Biochemist: The target is an SHSP domain-containing protein from Sulfolobaceae, and the binder is a nanobody directed at a site made mostly of strands and loops.

The target sequence is: MITMPAFKDLYEMIRQLMDEEEEEIENTINEAEKEIEGMIPLYTRYEEGGSLYYIIDVPFINYSTVYVKIEKNHLDFSCQDKKQRKYTLRIKIPEKYQNYDVKVINRKGFVKIVLSKT

The starting nanobody is: EVQLVESGGGLVQPGGSLRLSCAASGFTINLYSMAWFRQAPGKEREGVSGINKARGSTYYADSVKGRFTISSDNAKNTVYLQMNSLRPEDTAVYYCARSESFTNRLLDESKYDYWGKGTLVTVSS

Co-folded model of the target and the binder:
């Protein structure tokens, strides 16, 4: 027997379903963009010493093609490798870090992005 | 090797205009915040204007707001400072600087790790 939630529980349920639907729509858009705009690279995220780090793995990266754009709550990364394959990545920036300084560090086979206190 | 070469300085009358250029080599300006600083004789160097293209933001010292415009051209790897309505107090050596990265403190001298040799701007009758 299915029991109906209270009004507050129903509101939270609807809100969760709306959030899940929004996420599914974004995932579908991202998959379509992958075929048009290139591949999504593997990456790792970690915090250390009050800073947020992203390690973006792009084998044979062409560093002259690295592009970073910072919106209010997102970071857009793109590059090409030496075979001119496109890589794109959109990262949501947690609220704590949205006004931090951003350093882009090129390394052999990966790009390190560091968000650190201004 | 990272280099910043300023040009476009000179002698100009009050009310006149100059456009300074900062040609960058050894790095791509679109991955860093860039700024102009100036130092008048006998004074400490001060921030004039900065640009953070990743965030689409610019900043100006109060003394130059509305008169100076910072811009950049990624294809030429060059940063510009358009200086209008020049005053005698704008007389200084103007320096181009590159930050460590995309800093939000665009006029904070401590955020800049590479500096040009400067170009002299003289505003005099």
């Amino acid at each position: 027997m299915i029991t109906m939630p209270a009004f507050k529980d129903l509101y939270e349920m609807i809100r969760q379903l709306m959030d899940e639907e929004e996420e599914e729509i974004e995932n579908t858009i991202n998959e379509a963009e992958k075929e048009i705009e290139g591949m999504i690279p593997l990456y790792t995220r970690y915090e250390e010493g009050g800073s947020l780090y992203y390690i973006i793995d792009v084998p044979f990266i062409n560093y002259s093609t690295v592009y970073v754009k910072i919106e209010k709550n997102h970071l857009d990364f793109s590059c090409q490798d030496k075979k001119q394959r496109k890589y794109t990545l959109r990262i949501k920036i947690p609220e704590k870090y949205q006004n931090y300084d951003v350093k882009v560090i090129n390394r052999k086979g990966f790009v390190k992005i560091v968000l650190s206190k201004t | 090797e990272v280099q910043l070469v300023e040009s476009g300085g000179g002698l100009v009358q009050p009310g006149g205009s100059l456009r300074l250029s900062c040609a960058a080599s050894g790095f791509t300006i679109n991955l860093y915040s860039m700024a102009w600083f100036r130092q008048a004789p006998g004074k400490e160097r001060e921030g004039v204007s900065g640009i953070n293209k990743a965030r689409g933001s610019t900043y100006y010292a109060d003394s130059v707001k509305g008169r100076f415009t910072i811009s950049s051209d990624n294809a030429k790897n060059t940063v510009y400072l358009q200086m209008n309505s020049l005053r005698p107090e704008d007389t200084a050596v103007y320096y181009c600087a590159r930050s460590e990265s995309f800093t939000n403190r665009l006029l904070d001298e401590s955020k800049y790790d590479y500096w040009g040799k400067g170009t002299l701007v003289t505003v005099s009758s």

Numbering is sequential along each chain, with no antibody scheme. How do they meet?

Structural biologist: All the structures and binding effects here are computed predictions, not laboratory measurements. In the binder's CDR1, L31 rests on target V66. In CDR2, A54 and R55 meet target I70. CDR3 runs along target D101 to V104, with salt bridges from binder E100 to target K103 and binder K111 to target D101.

Biochemist: With that as the incumbent, what do L31I and A54G do together?

Structural biologist: L31 touches target V66, while A54 lies against target I70 and shares a backbone hydrogen bond with it. The pair is predicted to diminish binding, so neither is kept. No reliable pose emerges, leaving it unclear whether the branching of isoleucine or the flexibility of glycine is responsible.

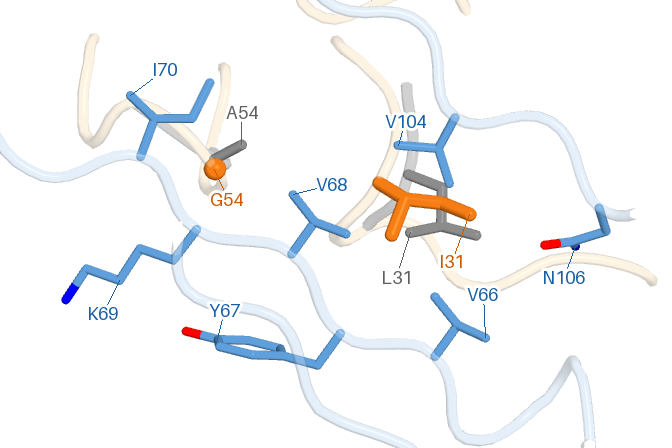
Binder changes L31I and A54G near target V66, V68 and I70, with old side chains gray, new ones orange and target residues blue. Throughout, dashed lines are the polar contacts of just the one model drawn; a bond that most other predictions lack is treated as absent in the text.

Biochemist: What about A54Y?

Structural biologist: An aromatic ring replaces the methyl group beside target I70. Predicted affinity decreases sharply, and the nanobody cannot be placed with confidence. A backbone hydrogen bond requires the chains to come close, so there may be little room for tyrosine.

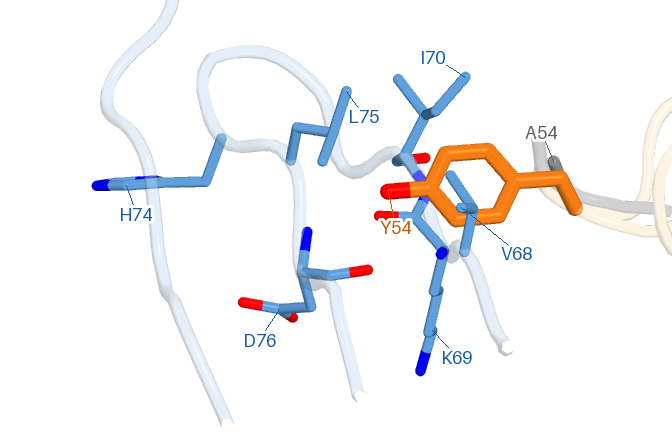
Binder A54Y overlaid on the starting pose, with target V68, K69, I70 and D76.

Biochemist: And A54K?

Structural biologist: That gives the same CDR2 position, against target I70, a long, positively charged side chain. The variant is a much poorer predicted binder, with no dependable pose. Length may be the trouble, or perhaps repulsion from nearby target K69.

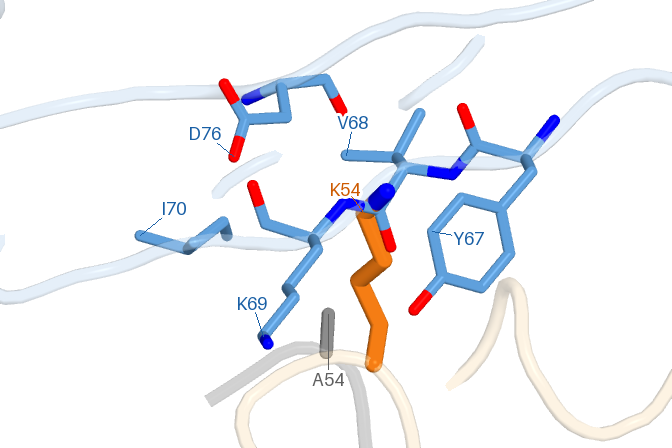
Binder A54K superimposed on the starting pose, beside target K69, I70 and D76.

Biochemist: In CDR3, how does S101D fare?

Structural biologist: Binder S101 sits against target K103, and aspartate offers that lysine an opposite charge. The change is predicted to diminish binding greatly, and the arrangement of the complex becomes uncertain. Binder E100 already pairs with the lysine, so an adjacent acid might pay for shedding water and gain little in return.

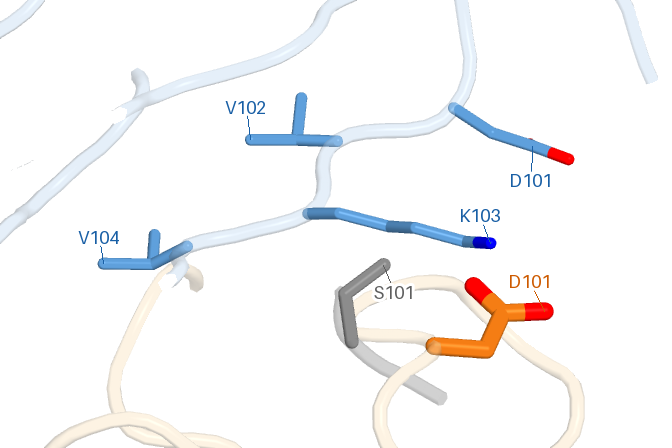
Binder S101D with target D101, V102, K103 and V104.

Biochemist: Suppose A54G is combined with S101T.

Structural biologist: The old residues contact target I70 and K103, respectively. Predicted affinity decreases. G54 keeps the backbone hydrogen bond but loses the packing against target I70. T101 touches target V102 as well as K103, and binder L31 gains target V68. These contacts don't readily explain the decline, and either change could contribute.

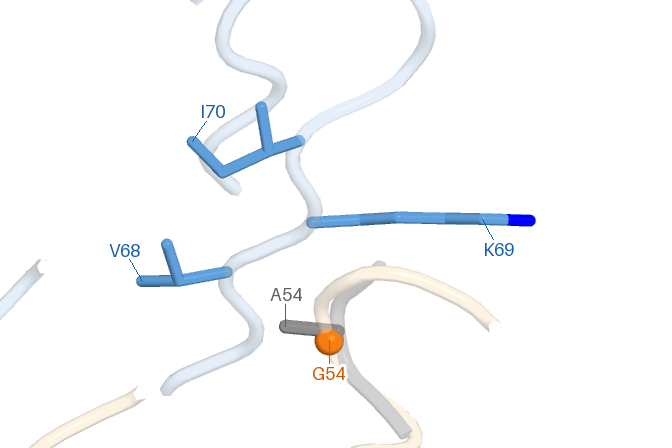
Binder A54G beside target V68, K69 and I70.

Biochemist: What does A54D do?

Structural biologist: It puts a short acid where alanine meets target I70. This is a far poorer predicted binder, without a trustworthy pose. Since aromatic, positive and negative replacements all fare badly, limited space beside a hydrophobic residue seems a likelier explanation than the sign of the charge.

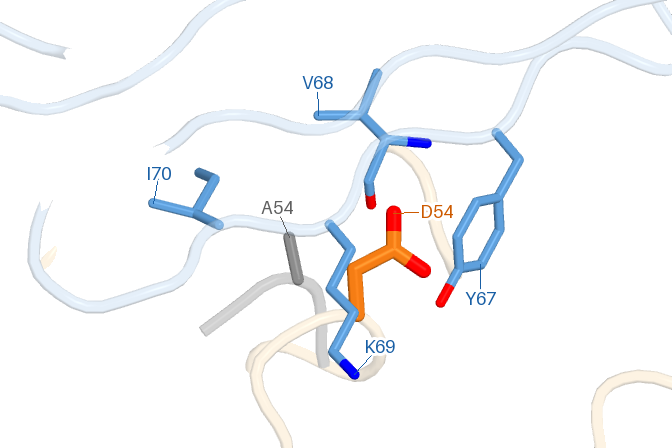
Binder A54D laid onto the starting pose, with target Y67, V68, K69 and I70.

Biochemist: How about L31I with R55G?

Structural biologist: L31 contacts target V66. R55 lies along target I70 and hydrogen bonds to the backbone of target Y100. Together the changes are predicted to diminish binding severely, and no clear placement results. Glycine can supply neither the aliphatic stem of arginine nor its hydrogen-bonding tip, a plausible cost, although L31I may share the blame.

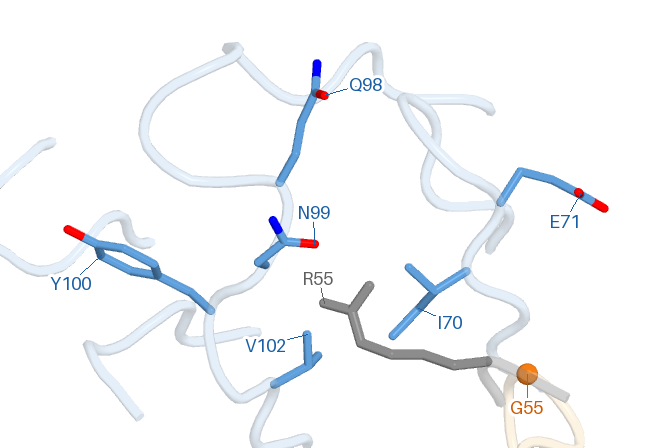
Binder R55G overlaid on the starting pose, near target I70, Q98 and Y100.

Biochemist: And S101P with F102Y?

Structural biologist: S101 touches target K103. F102 rests on target V102 and V104 and pairs its backbone with that of V102. Predicted affinity decreases steeply, with the pose unresolved. Proline could distort that backbone pairing, or the tyrosine hydroxyl could sit poorly among valines; this variant cannot separate the two.

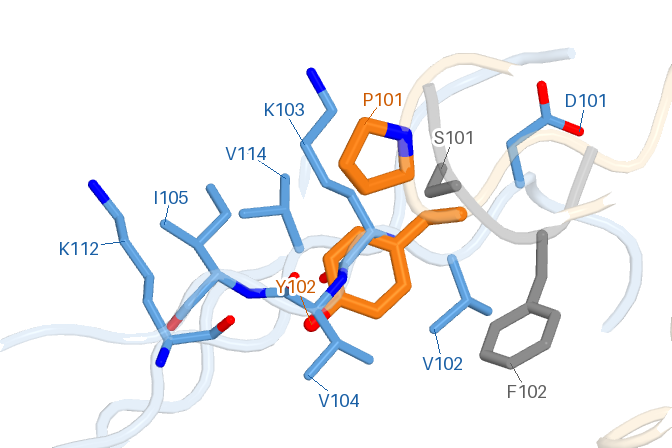
Binder S101P and F102Y superimposed on the starting pose, with target V102, K103 and V104.

Biochemist: What happens with A54G plus R105G?

Structural biologist: These remove the side chains touching target I70 and T118. The result is a poorer predicted binder with no reliable geometry, so the starting design is still the incumbent. Two glycines may sacrifice packing while making both loops costlier to order.

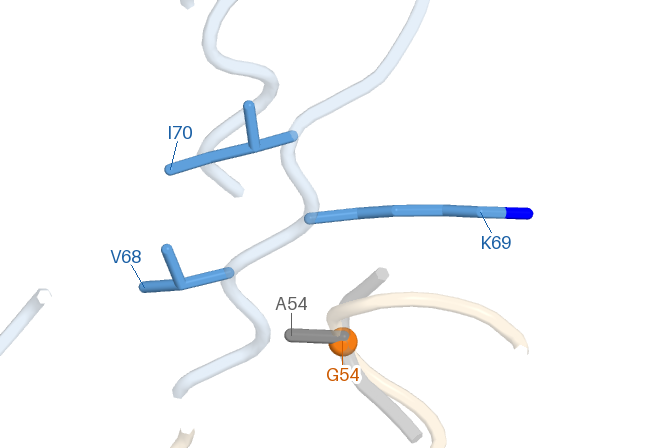
Binder A54G and target V68, K69 and I70.

Biochemist: What about A54G plus F102L?

Structural biologist: A54 again gives up its methyl beside target I70, and leucine replaces the ring on target V102 and V104. Predicted affinity increases, and both changes enter the incumbent. The backbone hydrogen bonds to target I70 and V102 persist, and L102 contacts target V102 but not V104. In CDR1, binder N30 gains target Y67 and L31 gains target V68, while binder N104 loses its backbone hydrogen bond to target D101.

The smaller residues may let CDR1 settle closer. A54G also appears in three poorer variants, so its partner seems to matter, but neither change is seen alone and the credit belongs to the pair.

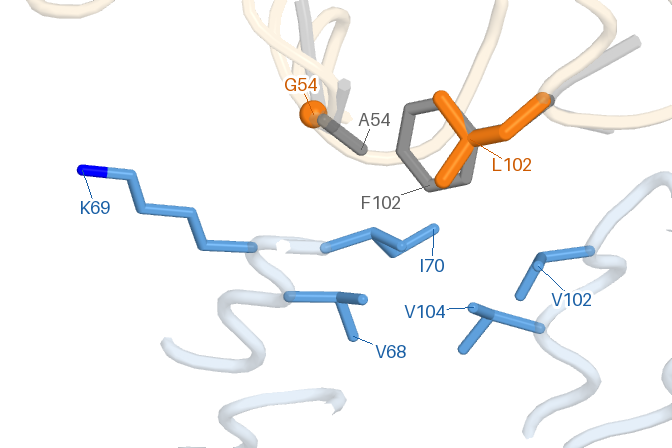
Binder F102L and A54G with target V68, I70, V102 and V104.

Biochemist: From that incumbent, what do L102V and K111R do?

Structural biologist: L102 holds target V102 through both packing and a backbone hydrogen bond, and K111 forms the salt bridge to target D101. The variant is a much poorer predicted binder, and its contacts cannot be assigned confidently. Both changes preserve chemical class but alter shape: valine may reach too little of the hydrophobic surface, or arginine may misplace the charge.

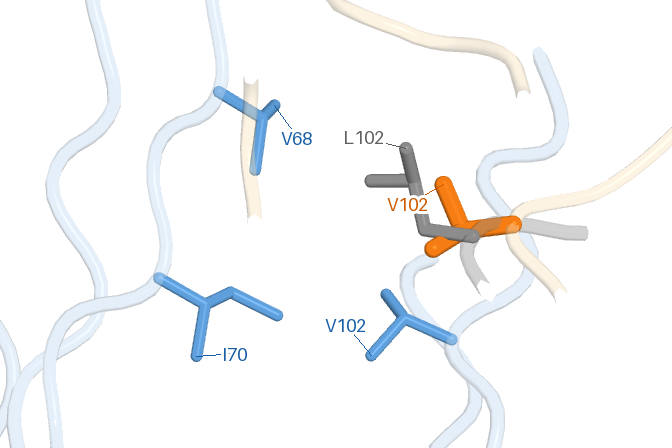
Binder L102V near target V68, I70 and V102.

Biochemist: How does L31V with G54P turn out?

Structural biologist: L31 now spans target V66, V68 and V104, while G54 makes just its backbone hydrogen bond to target I70. The combination is predicted to diminish binding. P54 retains a backbone bond and adds packing against target V68 and I70, but V31 no longer reaches target V66. Binder T103 and K111 also lose their bonds to target D101, and R105 leaves target T118. A local gain in CDR2 may come at the price of unseating CDR3, though either change could cause that.

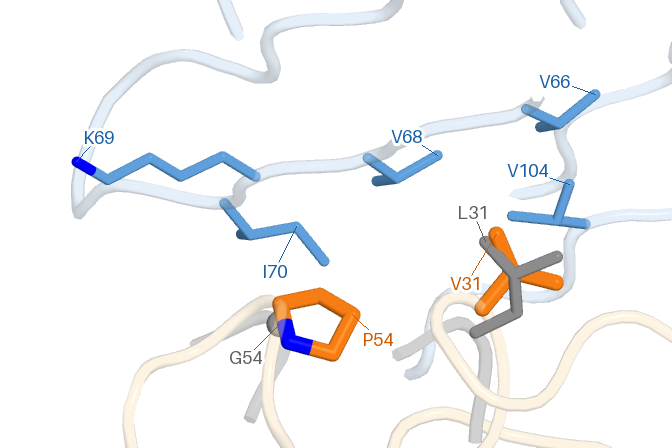
Binder L31V and G54P with target V66, V68, I70 and V104.

Biochemist: And G54W with S101N?

Structural biologist: G54 bonds to the backbone of target I70, and S101 lies against target K103. There is a large decrease in predicted affinity, with no convincing pose. Crowding by tryptophan would fit the tyrosine result at this position, but asparagine may also be too large to replace serine.

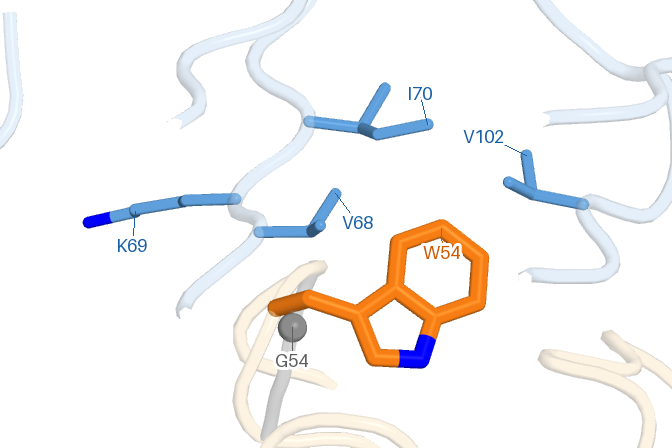
Binder G54W beside target V68, K69, I70 and V102.

Biochemist: What does L31M do on its own?

Structural biologist: It swaps the leucine on target V66, V68 and V104 for an unbranched hydrophobic residue. That is predicted to diminish binding strongly, and the docking becomes uncertain. Hydrophobicity alone appears insufficient; the forked end of leucine probably fits these valines better than the more flexible methionine.

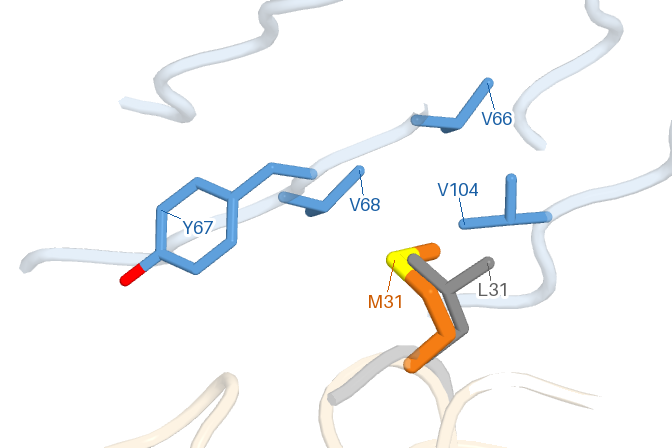
Binder L31M laid onto the incumbent's pose, with target V66, Y67, V68 and V104.

Biochemist: And S101T on its own?

Structural biologist: This adds a methyl group to the serine touching target K103. Predicted affinity decreases, so serine stays. T101 only grazes target D101, V102 and K103. Branching close to the backbone may hinder a snug approach, which would also fit the decline in the earlier variant containing S101T.

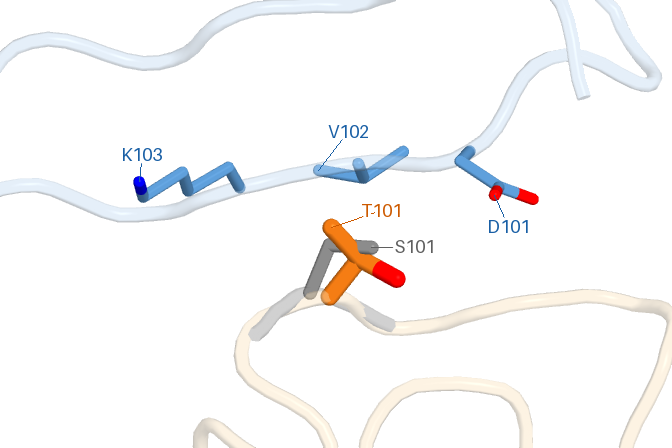
Binder S101T alongside target D101, V102 and K103.

Biochemist: What about K53T, in CDR2?

Structural biologist: Binder K53 has no consistent contact with the target. The change is predicted to boost binding, and it joins A54G and F102L in the incumbent. T53 makes no lasting contact either, so direct interactions don't explain the gain. An effect on loop shape or overall charge is possible.

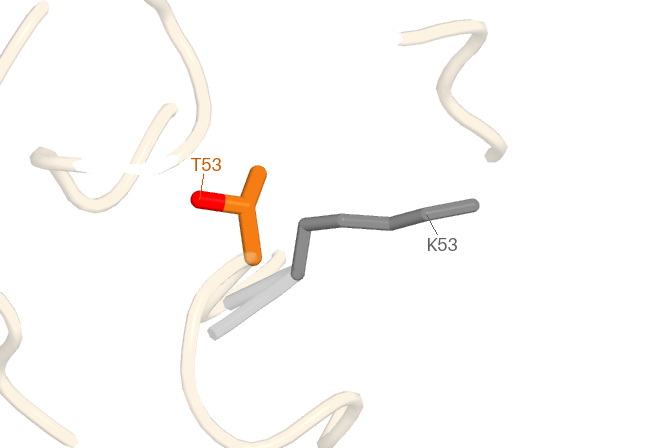
Binder K53T, with no target residue near enough to be drawn.

Biochemist: How does E100D compare with that incumbent?

Structural biologist: Binder E100 forms the salt bridge to target K103, and aspartate carries the same charge on a shorter side chain. The variant is a far poorer predicted binder. D100 keeps the bridge and also lies against the lysine, but binder S101 loses its contact there. Binder N30 and R55 lose hydrogen bonds to the backbones of target V68 and Y100, respectively. Keeping the bridge with less reach may pull all three loops out of position.

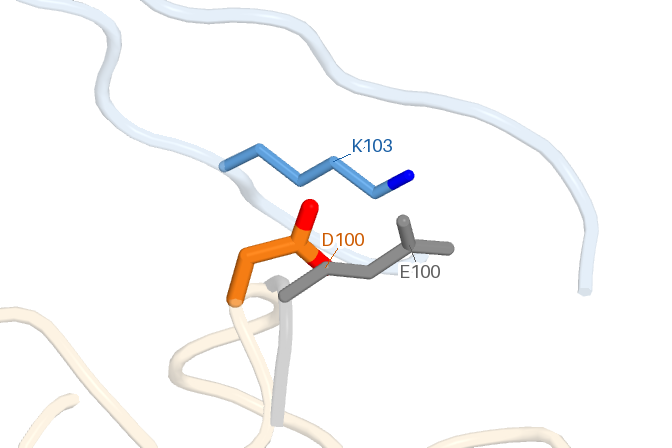
Binder E100D with target K103.

Biochemist: What comes of G54I with E100V?

Structural biologist: G54 supplies the backbone bond to target I70, and E100 the bridge to target K103. Predicted affinity decreases markedly, and no pose is well supported. Valine cannot form a salt bridge, and isoleucine may crowd CDR2, but their separate effects are unknown.

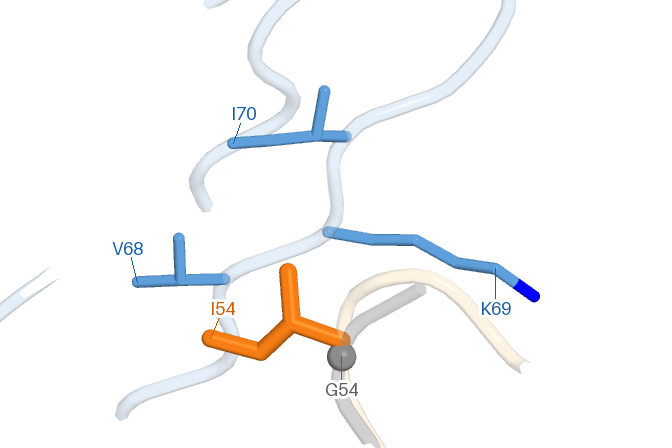
Binder G54I near target V68, K69 and I70.

Biochemist: Which design is best overall?

Structural biologist: The incumbent carrying K53T, A54G and F102L. It is a far better predicted binder than the start, although its modelled interface is only moderately confident.

Its sequence is: EVQLVESGGGLVQPGGSLRLSCAASGFTINLYSMAWFRQAPGKEREGVSGINTGRGSTYYADSVKGRFTISSDNAKNTVYLQMNSLRPEDTAVYYCARSESLTNRLLDESKYDYWGKGTLVTVSS

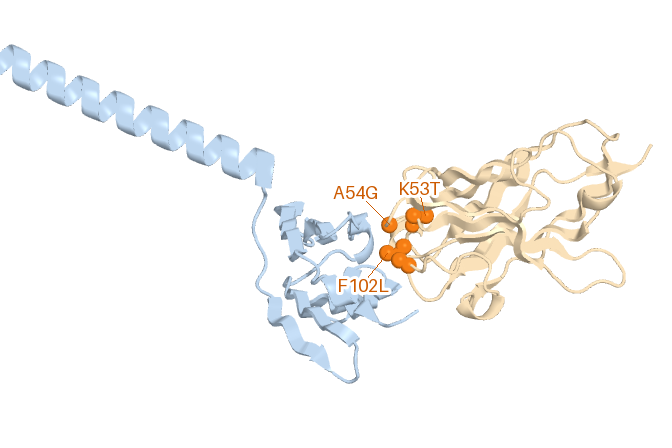
The whole final complex, with the target pale blue, the binder pale orange and side chains that differ from the start as orange spheres.

Biochemist: So what does this target want from a binder?

Structural biologist: The predictions favor close backbone pairing, from binder position 54 to target I70 and from binder position 102 to target V102, supported by well-fitted hydrophobic side chains. That means glycine at 54 together with leucine at 102, which ends up touching both of those target residues. Leucine is preferred at binder 31, across target V66, V68 and V104, while binder N30 contacts target Y67 and the backbone of V68.

Around that core, the favored design keeps long charged residues: R55 on target I70 and the backbones of Q98 and Y100, E100 paired with target K103, R105 on target T118, and K111 paired with target D101, which also hydrogen bonds to binder T103. Serine is preferred at binder 101, and threonine over lysine at 53, despite the lack of steady contact there.

The predictions argue against bulky or charged residues at binder 54, enlarging S101, methionine at 31 and shortening E100. Removing the R55 or R105 side chain also looks unfavorable, though that evidence comes only from paired changes. At this site, side-chain length and shape appear to matter even when charge or hydrophobicity is preserved.